# Fitting a minibinder to a rod shape-determining protein

The site on this rod shape-determining protein from Chloroflexota posed a problem of mixed chemistry. Its strands presented greasy side chains and small glycines beside charges of both signs, with a hydrophobic stretch of helix nearby. A binder had to cover the nonpolar surface while accommodating the polar groups in and around it.

Target sequence: MFGKQIGIDLGTVNVIVCVRGKGVVLNEPSVVAYSISDESILAVGSEARAMLGRTPETIEVARPMRDGVIADFRITERMLQYFIRKLCSRLERRPEVMISVPVGVTSVESRAVRDAALQAGARIAYLVPEPLAAALGANHCCIGK

Starting binder: DFEFDFGENSEELQEFLQKANYEYELEMRKNGGKETKEEKDEVKIFFIFSVLWEFIRRRRRRQ

Folding the sequences together gives this model.
């Protein structure tokens, strides 16, 4: 009901969304298709990737996260809003959201990500650096903790 | 520098992460290493967020 807790991993290649207590509910390419005139999101993930090279001039397909940074703040904000609103329409309004961002994100960019989540309807937005995720699943476990 | 909510209050968080890491490794060993890269990434992300949400829950109870 109220207080659904959502984790969003904003990867440069994939976006992974996890709902606490349910598991991963979305794993899609970090690709968006949007209307150039009003920046409304038309498709995200595999659907958007499939549109590459096949859209009219009024639609752009882009990767808003590149090389460990937010390459386009406005489109990143809209992508976050898309995911959060999509999940809110199926669950509870105003979820708590935790967002994992790539290494190299600046403090200005991290504030932009937090603000985008709040504007999309998140009641609380937490930011987590991707290095925490890498430390759990990578070579650190094998090196002799 | 960045503004992360989990900052440098790291001793309690590191304990949570260490336990999660151990459980993740046990789960991956049970599966015999046959998972695709995408499947491994999903399991890893699931454990990370689960740990972090539990960490948030405990911090709130101390309010």
């Amino acid at each position: 009901m109220f207080g659904k807790q959502i984790g969003i991993d904003l990867g440069t290649v994939n976006v992974i969304v996890c709902v606490r207590g349910k598991g991963v509910v979305l794993n899609e390419p970090s690709v968006v298709a949007y209307s150039i005139s009003d920046e409304s999101i038309l498709a995200v993930g595999s659907e958007a990737r499939a549109m590459l090279g096949r859209t009219p001039e009024t639609i752009e397909v882009a990767r808003p996260m590149r090389d460990g940074v937010i390459a386009d703040f406005r489109i990143t904000e809209r992508m976050l809003q898309y995911f959060i609103r999509k999940l809110c329409s199926r669950l509870e309004r105003r979820p708590e959201v935790m967002i994992s961002v790539p290494v190299g994100v600046t403090s200005v960019e991290s504030r932009a990500v937090r603000d985008a989540a709040l504007q999309a309807g998140a009641r609380i937005a937490y930011l987590v650096p991707e290095p925490l995720a890498a430390a759990l699943g990578a070579n650190h476990c094998c090196i002799g903790k | 520098d960045f503004e992360f909510d989990f900052g440098e209050n790291s001793e309690e968080l590191q304990e949570f992460l260490q336990k999660a890491n151990y459980e993740y490794e046990l789960e991956m060993r049970k599966n015999g290493g046959k998972e695709t890269k995408e499947e491994k990434d999903e399991v890893k992300i699931f454990f990370i967020f689960s740990v972090l949400w539990e960490f948030i829950r405990r911090r709130r109870r101390r309010q």

The 63-residue binder began with a short loop followed by two helices. Each step altered the reference, meaning the best design so far, and was compared with it. All structures were predicted, and each effect came from comparing computed interfaces rather than from measurement.

## Step 1: R57E

Predicted binding after R57E was stronger. In the second helix, binder R57 had sat near target R20, positive against positive. Glutamate formed a salt bridge with R20 and a hydrogen bond to target Q5. Relief of the repulsion probably outweighed two costs: E57 lay near the negative target E96, and binder E54 lost its own bridge to R20. This design became the reference.

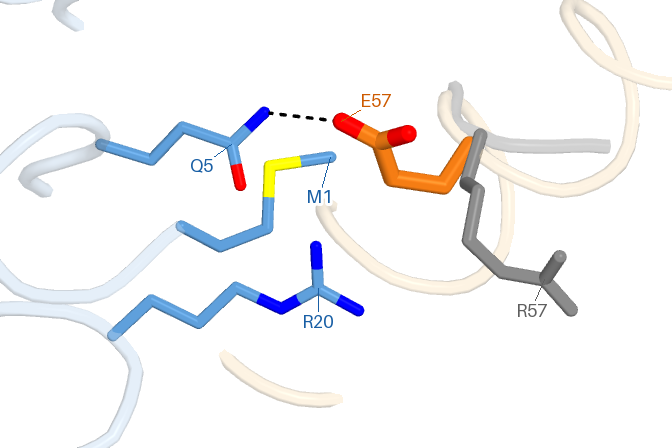
R57E near target Q5 and R20, with the old side chain gray, the new one orange and target residues blue. Each close-up shows one of several predicted models, with close polar atoms joined by dashes; the text follows the consensus of the predictions, so the two can differ.

## Step 2: F6P, Q14M, A20I

With F6P, Q14M and A20I, the modelled association seemed to deteriorate. Binder F6, in the first helix, had rested against target M98 and V128, whereas proline made no lasting contact. Further along, M14 only grazed target L132, and I20 lost the alanine's faint contact with target L136. The binder also settled differently. Losing the aromatic ring was a plausible cause, though not isolated here. The reference stayed.

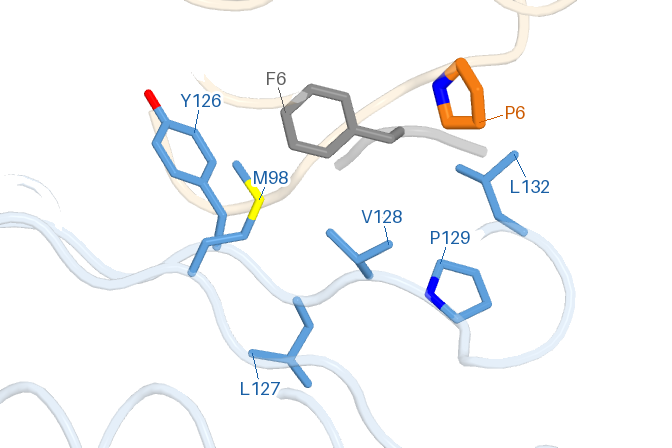
F6P with target M98, Y126, V128 and L132.

## Step 3: D5K, K44W, W53V

For the binder carrying D5K, K44W and W53V, predicted association was heavily disfavored relative to the reference. No reliable placement emerged, so only the old contacts could be read. Binder D5 had formed a salt bridge with target R114 and hydrogen bonds to the backbone of target L127, while K44 had leaned on target A133 and L136. Binder W53 had spread across target Q5, I6, R20, E96, V97, M98 and Y126, far more surface than valine could cover. Charge reversal, added bulk or that lost coverage could each have contributed. None was kept.

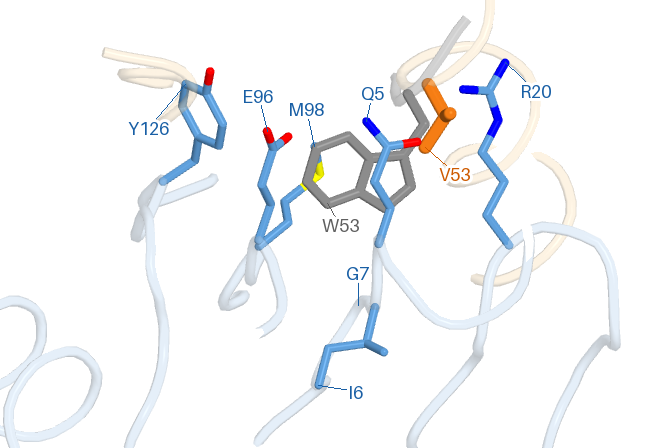
W53V, with the variant laid onto the earlier pose, near target Q5, I6, R20, E96, M98 and Y126.

## Step 4: K34E, F46Y, R59L

Binding after K34E, F46Y and R59L was computed to be stronger. Binder positions 34 and 59 made no sustained target contact before or after. In the second helix, Y46 kept the phenylalanine's contact with target G23, also lay against target C18, and hydrogen-bonded to the backbone of target G21. A ring with a polar tip seemed to suit this loop edge, although tyrosine was not tested alone. Binder F2 and F4 also engaged target Y126, and binder E54 regained its bridge to target R20. All three changes entered the reference.

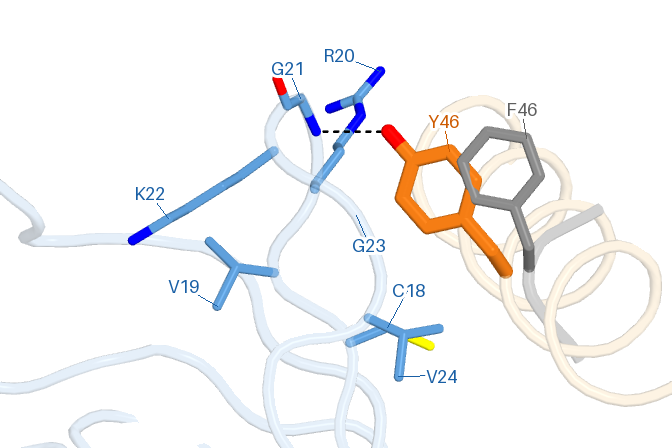
F46Y beside target C18, G21 and G23.

## Step 5: F2L, L13V, N21W, D41H

With F2L, L13V, N21W and D41H, the predicted association seemed to improve. Binder L2 preserved the backbone hydrogen bond to target Y126, and V13 sat more firmly against target L132 than leucine had. W21 kept a contact with target L136 but gave up the asparagine's hydrogen bond to the backbone of target G137. H41 brushed target D9 and I16. Better nonpolar cover of the target helix may have helped, as may removing an acid near D9, but these were inseparable. All four were carried forward.

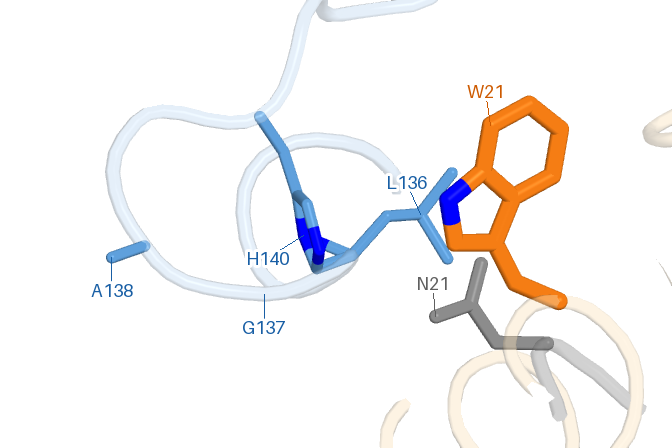
N21W near target L136 and G137.

## Step 6: D1Q, E38M, E42R

For the binder carrying D1Q, E38M and E42R, computed association was strongly disfavored. Binder D1 had paired with target R123 and touched target I124, and glutamine did neither. In the second helix, M38 lost a light contact with target N27. E42 had lain against target V24 and hydrogen-bonded to N27, whereas arginine merely skimmed the area. Losing polar attachments at two separate places probably mattered, in unknown proportions. The reference was retained.

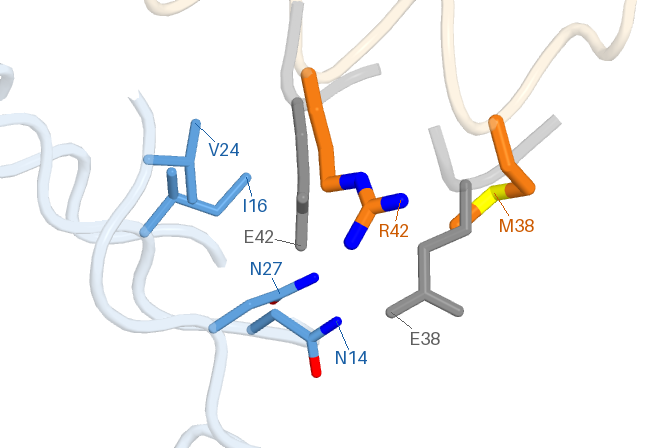
E42R and E38M near target I16, V24 and N27.

## Step 7: E25R

Predicted binding after E25R was about the same. Neither side chain at this position in the binder's first helix held a contact with the target, which probably explained why a full charge reversal mattered so little. The change was not adopted.

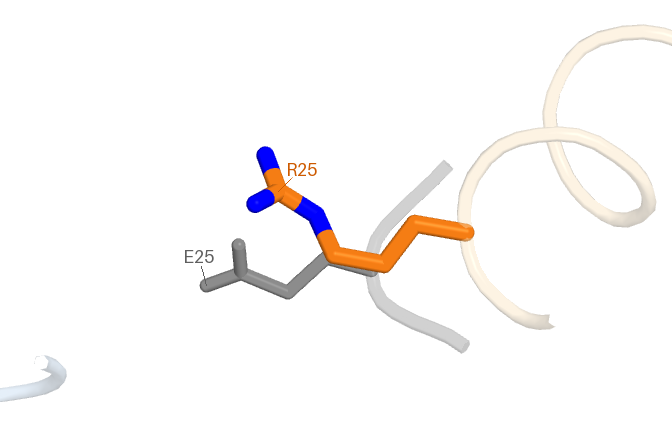
E25R, with no target residue close enough to be drawn.

## Step 8: F6Y

With F6Y, the modelled association seemed to deteriorate sharply. Binder F6 had nestled among target M98, Y126, V128 and L132, but tyrosine retained only L132. The binder's opening loop also let go, with D1 losing target R123 and I124 and L2 losing its hydrogen bond to Y126. This largely nonpolar pocket apparently fitted phenylalanine too closely to accept a hydroxyl. F6 stayed.

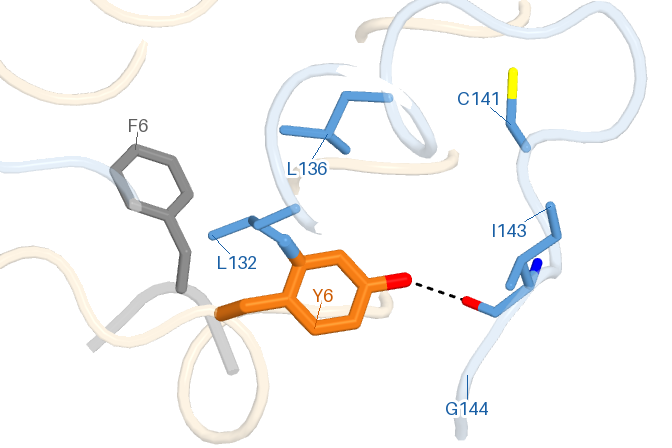
F6Y, with the old binder laid onto the new pose, near target L132, L136 and I143.

## Step 9: W53Y, R60E

For the binder carrying W53Y and R60E, predicted association was disfavored relative to the reference. Binder Y53 hydrogen-bonded to the backbones of target I6, E96 and M98, where tryptophan had bonded only to I6, but it no longer packed against target E96 or V97. E60 forfeited the arginine's salt bridge to E96 and hydrogen bond to target Y126. New bridges from binder E3 to target R114 and binder E57 to target R20 came alongside lost contacts at binder D1 and L2. Either change could have been responsible, and both were dropped.

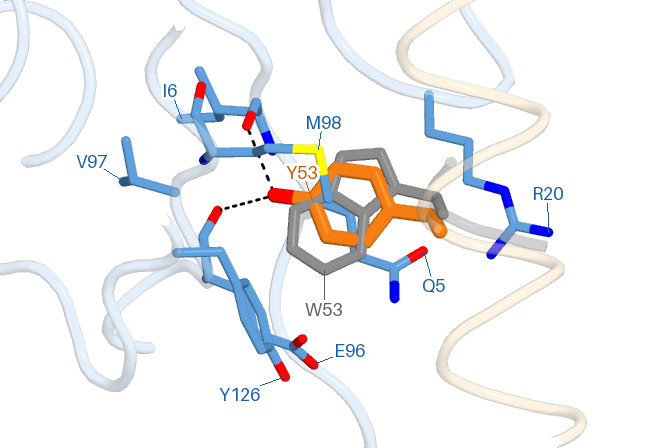
W53Y among target I6, E96, V97, M98 and Y126.

## Step 10: F4V

Binding after F4V was predicted to be weaker. Both side chains at this binder loop position touched target Y126, but valine presumably offered its ring less surface. Binder D1 also lost its salt bridge to target R123, suggesting that the larger residue helped position the loop. The reference kept F4.

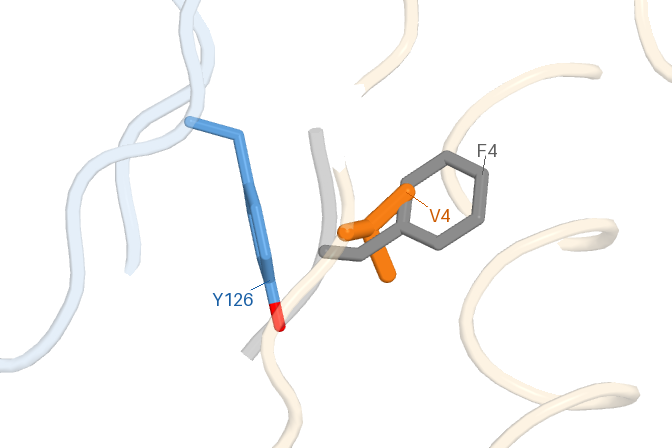
F4V beside target Y126.

## Step 11: I48T

With I48T, the computed association seemed to hold. In the second helix, binder I48 had touched target A133 and L136, and threonine kept only A133. The position apparently tolerated a smaller, more polar residue, perhaps because binder W21 also covered L136. The reference was unchanged.

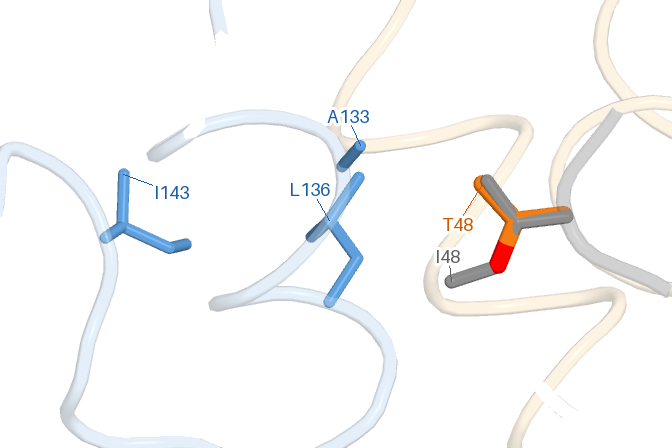
I48T near target A133 and L136.

## Step 12: W53Y

For the binder carrying W53Y alone, modelled association was disfavored relative to the reference. Tyrosine again hydrogen-bonded to the backbones of target I6, E96 and M98, and binder E3 and E57 again gained salt bridges. However, the contact with target V97 disappeared, as did the bond from binder L2 to target Y126. The broader tryptophan ring probably filled this site better, and extra polar contacts did not compensate. W53 was retained.

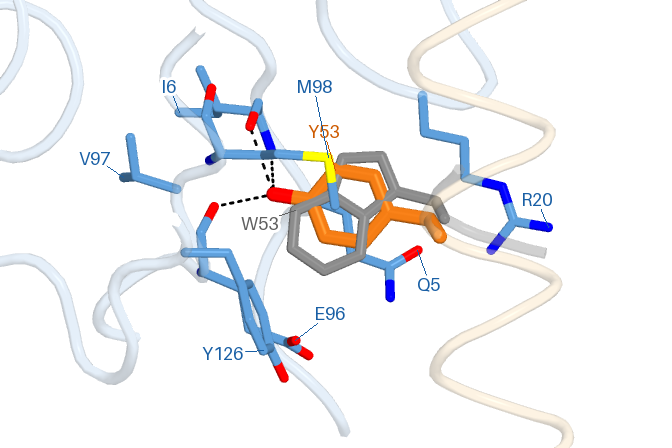
W53Y with target Q5, I6, R20, E96, V97, M98 and Y126.

## Step 13: G7E, E35L

Predicted binding after G7E and E35L was stronger. Binder position 7 only grazed target P129 with either residue, and loop position 35 stayed clear of the target. The contacts did not explain the gain. Replacing a flexible glycine might have steadied the first helix beside binder F6, but that remained conjecture. Both changes joined the reference.

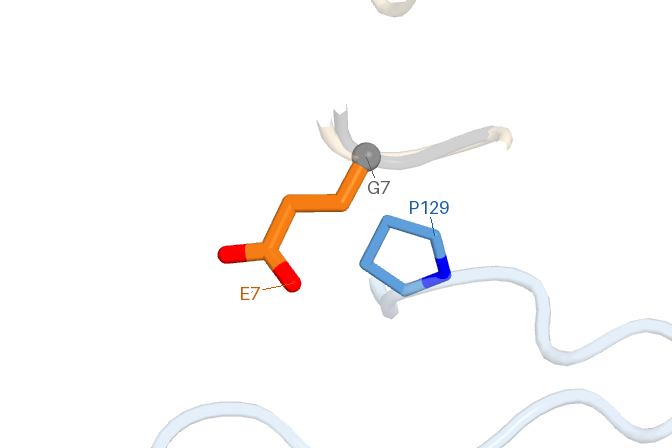
G7E near target P129.

## Step 14: F6L

With F6L, the predicted association seemed to deteriorate greatly. Leucine held none of the phenylalanine's contacts with target M98, Y126 and V128. Binder D1 lost target R123, binder Q14 lost target A135, and binder W53 lost its hydrogen bond to target I6, despite some new contacts along the second helix. Taken with proline and tyrosine, this suggested that the pocket needed both the shape and the nonpolar character of phenylalanine. The change was discarded.

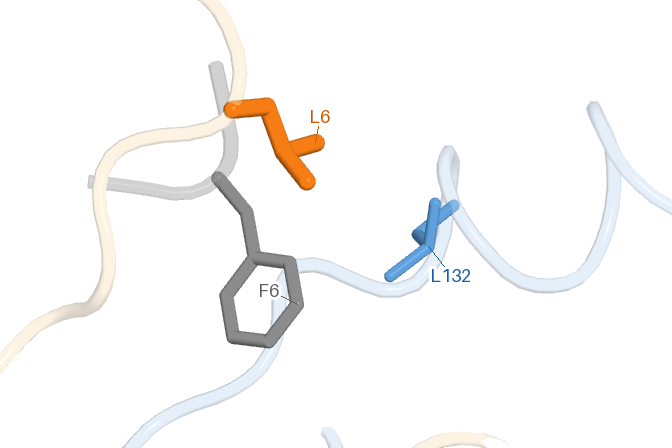
F6L, with the old binder laid onto the new pose, near target L132.

## Step 15: L2F, W21E, L52Y, W53Y

For the binder carrying L2F, W21E, L52Y and W53Y, computed association was heavily disfavored. Binder F2 lost the backbone bond to target Y126, while E21 put a charge against the greasy target L136. Y52 kept target M98 and V128 and reached target L132, and Y53 again traded packing for hydrogen bonds. The binder moved, and its F6 left M98 and Y126, possibly crowded by Y52. Only W53Y had been shown to carry a predicted cost by itself. The reference stayed.

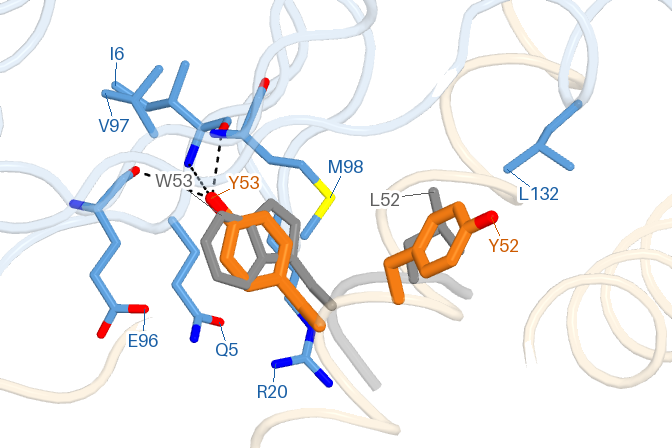
W53Y and L52Y near target I6, E96, M98 and L132.

## Step 16: L2V, L17A, Q18R, Y46R

Binding after L2V, L17A, Q18R and Y46R was computed to be weaker. Binder V2 kept the backbone bond to target Y126. In the first helix, A17 touched target L136 in place of L132, while R18 and the neighbouring Q14 lost target A135. Binder R46 retained target G23 but neither the contact with target C18 nor the hydrogen bond to target G21. That loss offered a likely, though unisolated, explanation. None was carried forward.

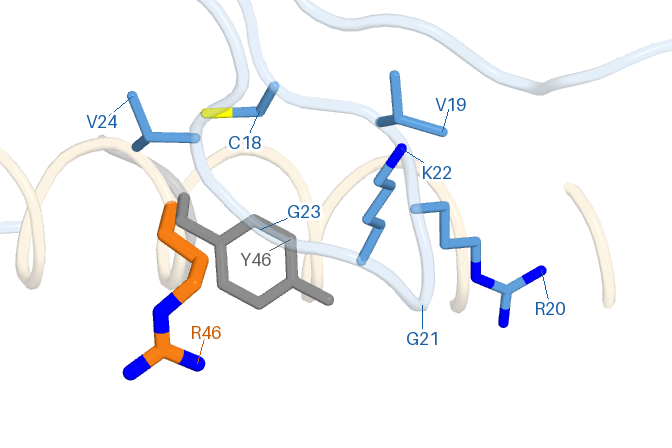
Y46R beside target C18, G21 and G23.

## Step 17: L2F, F49Y, S50G, L52V

With L2F, F49Y, S50G and L52V, the modelled association seemed to deteriorate severely. The binder could not be placed with any certainty. In the reference, binder F49 had covered target G7, I8, D9 and M98, and L52 had rested on target M98 and V128. S50 had brushed target R20, and L2 had bonded to target Y126. An added hydroxyl, a shortened side chain or a helix-loosening glycine could each have disturbed the central packing. All four were set aside.

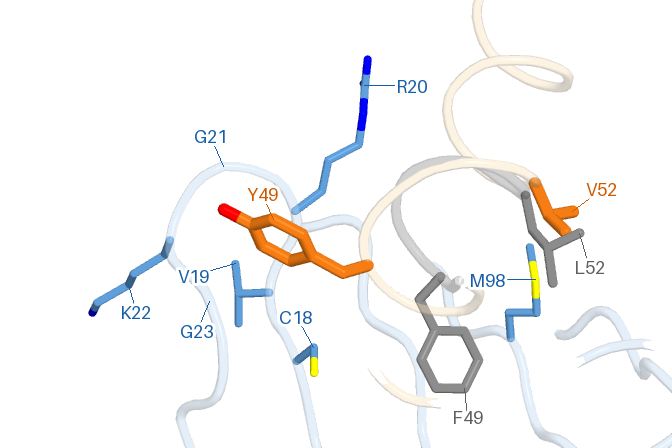
F49Y and L52V near target C18, R20 and M98.

## What the target asked of a binder

The best design came from step 13 and carried F2L, G7E, L13V, N21W, K34E, E35L, D41H, F46Y, R57E and R59L. It was predicted to bind far better than the start, through a confidently modelled interface.

Final binder: DLEFDFEENSEEVQEFLQKAWYEYELEMRKNGGELTKEEKHEVKIYFIFSVLWEFIERLRRRQ

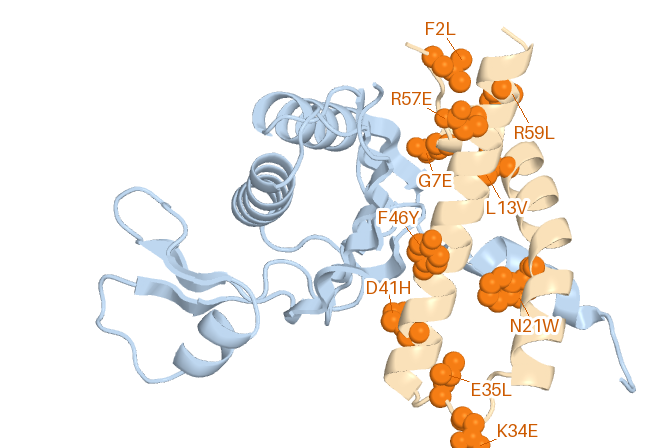
The whole final complex, with the target pale blue, the binder pale orange and side chains differing from the start as orange spheres.

The predictions favored a nonpolar core around target M98, Y126 and V128. Single changes supported phenylalanine at binder position 6, tryptophan at 53 and phenylalanine at 4. Binder I45, F49, L52 and I56 completed the packing on the target's strands, and W21 covered target L136, though their individual contributions were not established.

At the rim, the predictions favored glutamate over arginine at binder position 57, near target R20, although binder E54 held that salt bridge in the final model. Less directly, they favored tyrosine at 46 for the backbone of target G21, aspartate at 1 for target R123, glutamates at 38 and 42 for target N27, and arginine at 60 for target E96. Binder position 2 held target Y126 through its backbone, while 25 and 48 tolerated the changes tried.

The predictions argued against a positive charge facing target R20, against shrinking the aromatic side chains at binder positions 4, 6 and 53, and against adding a hydroxyl at 6. At position 53, they favored keeping the broad ring even when a replacement offered more hydrogen bonds.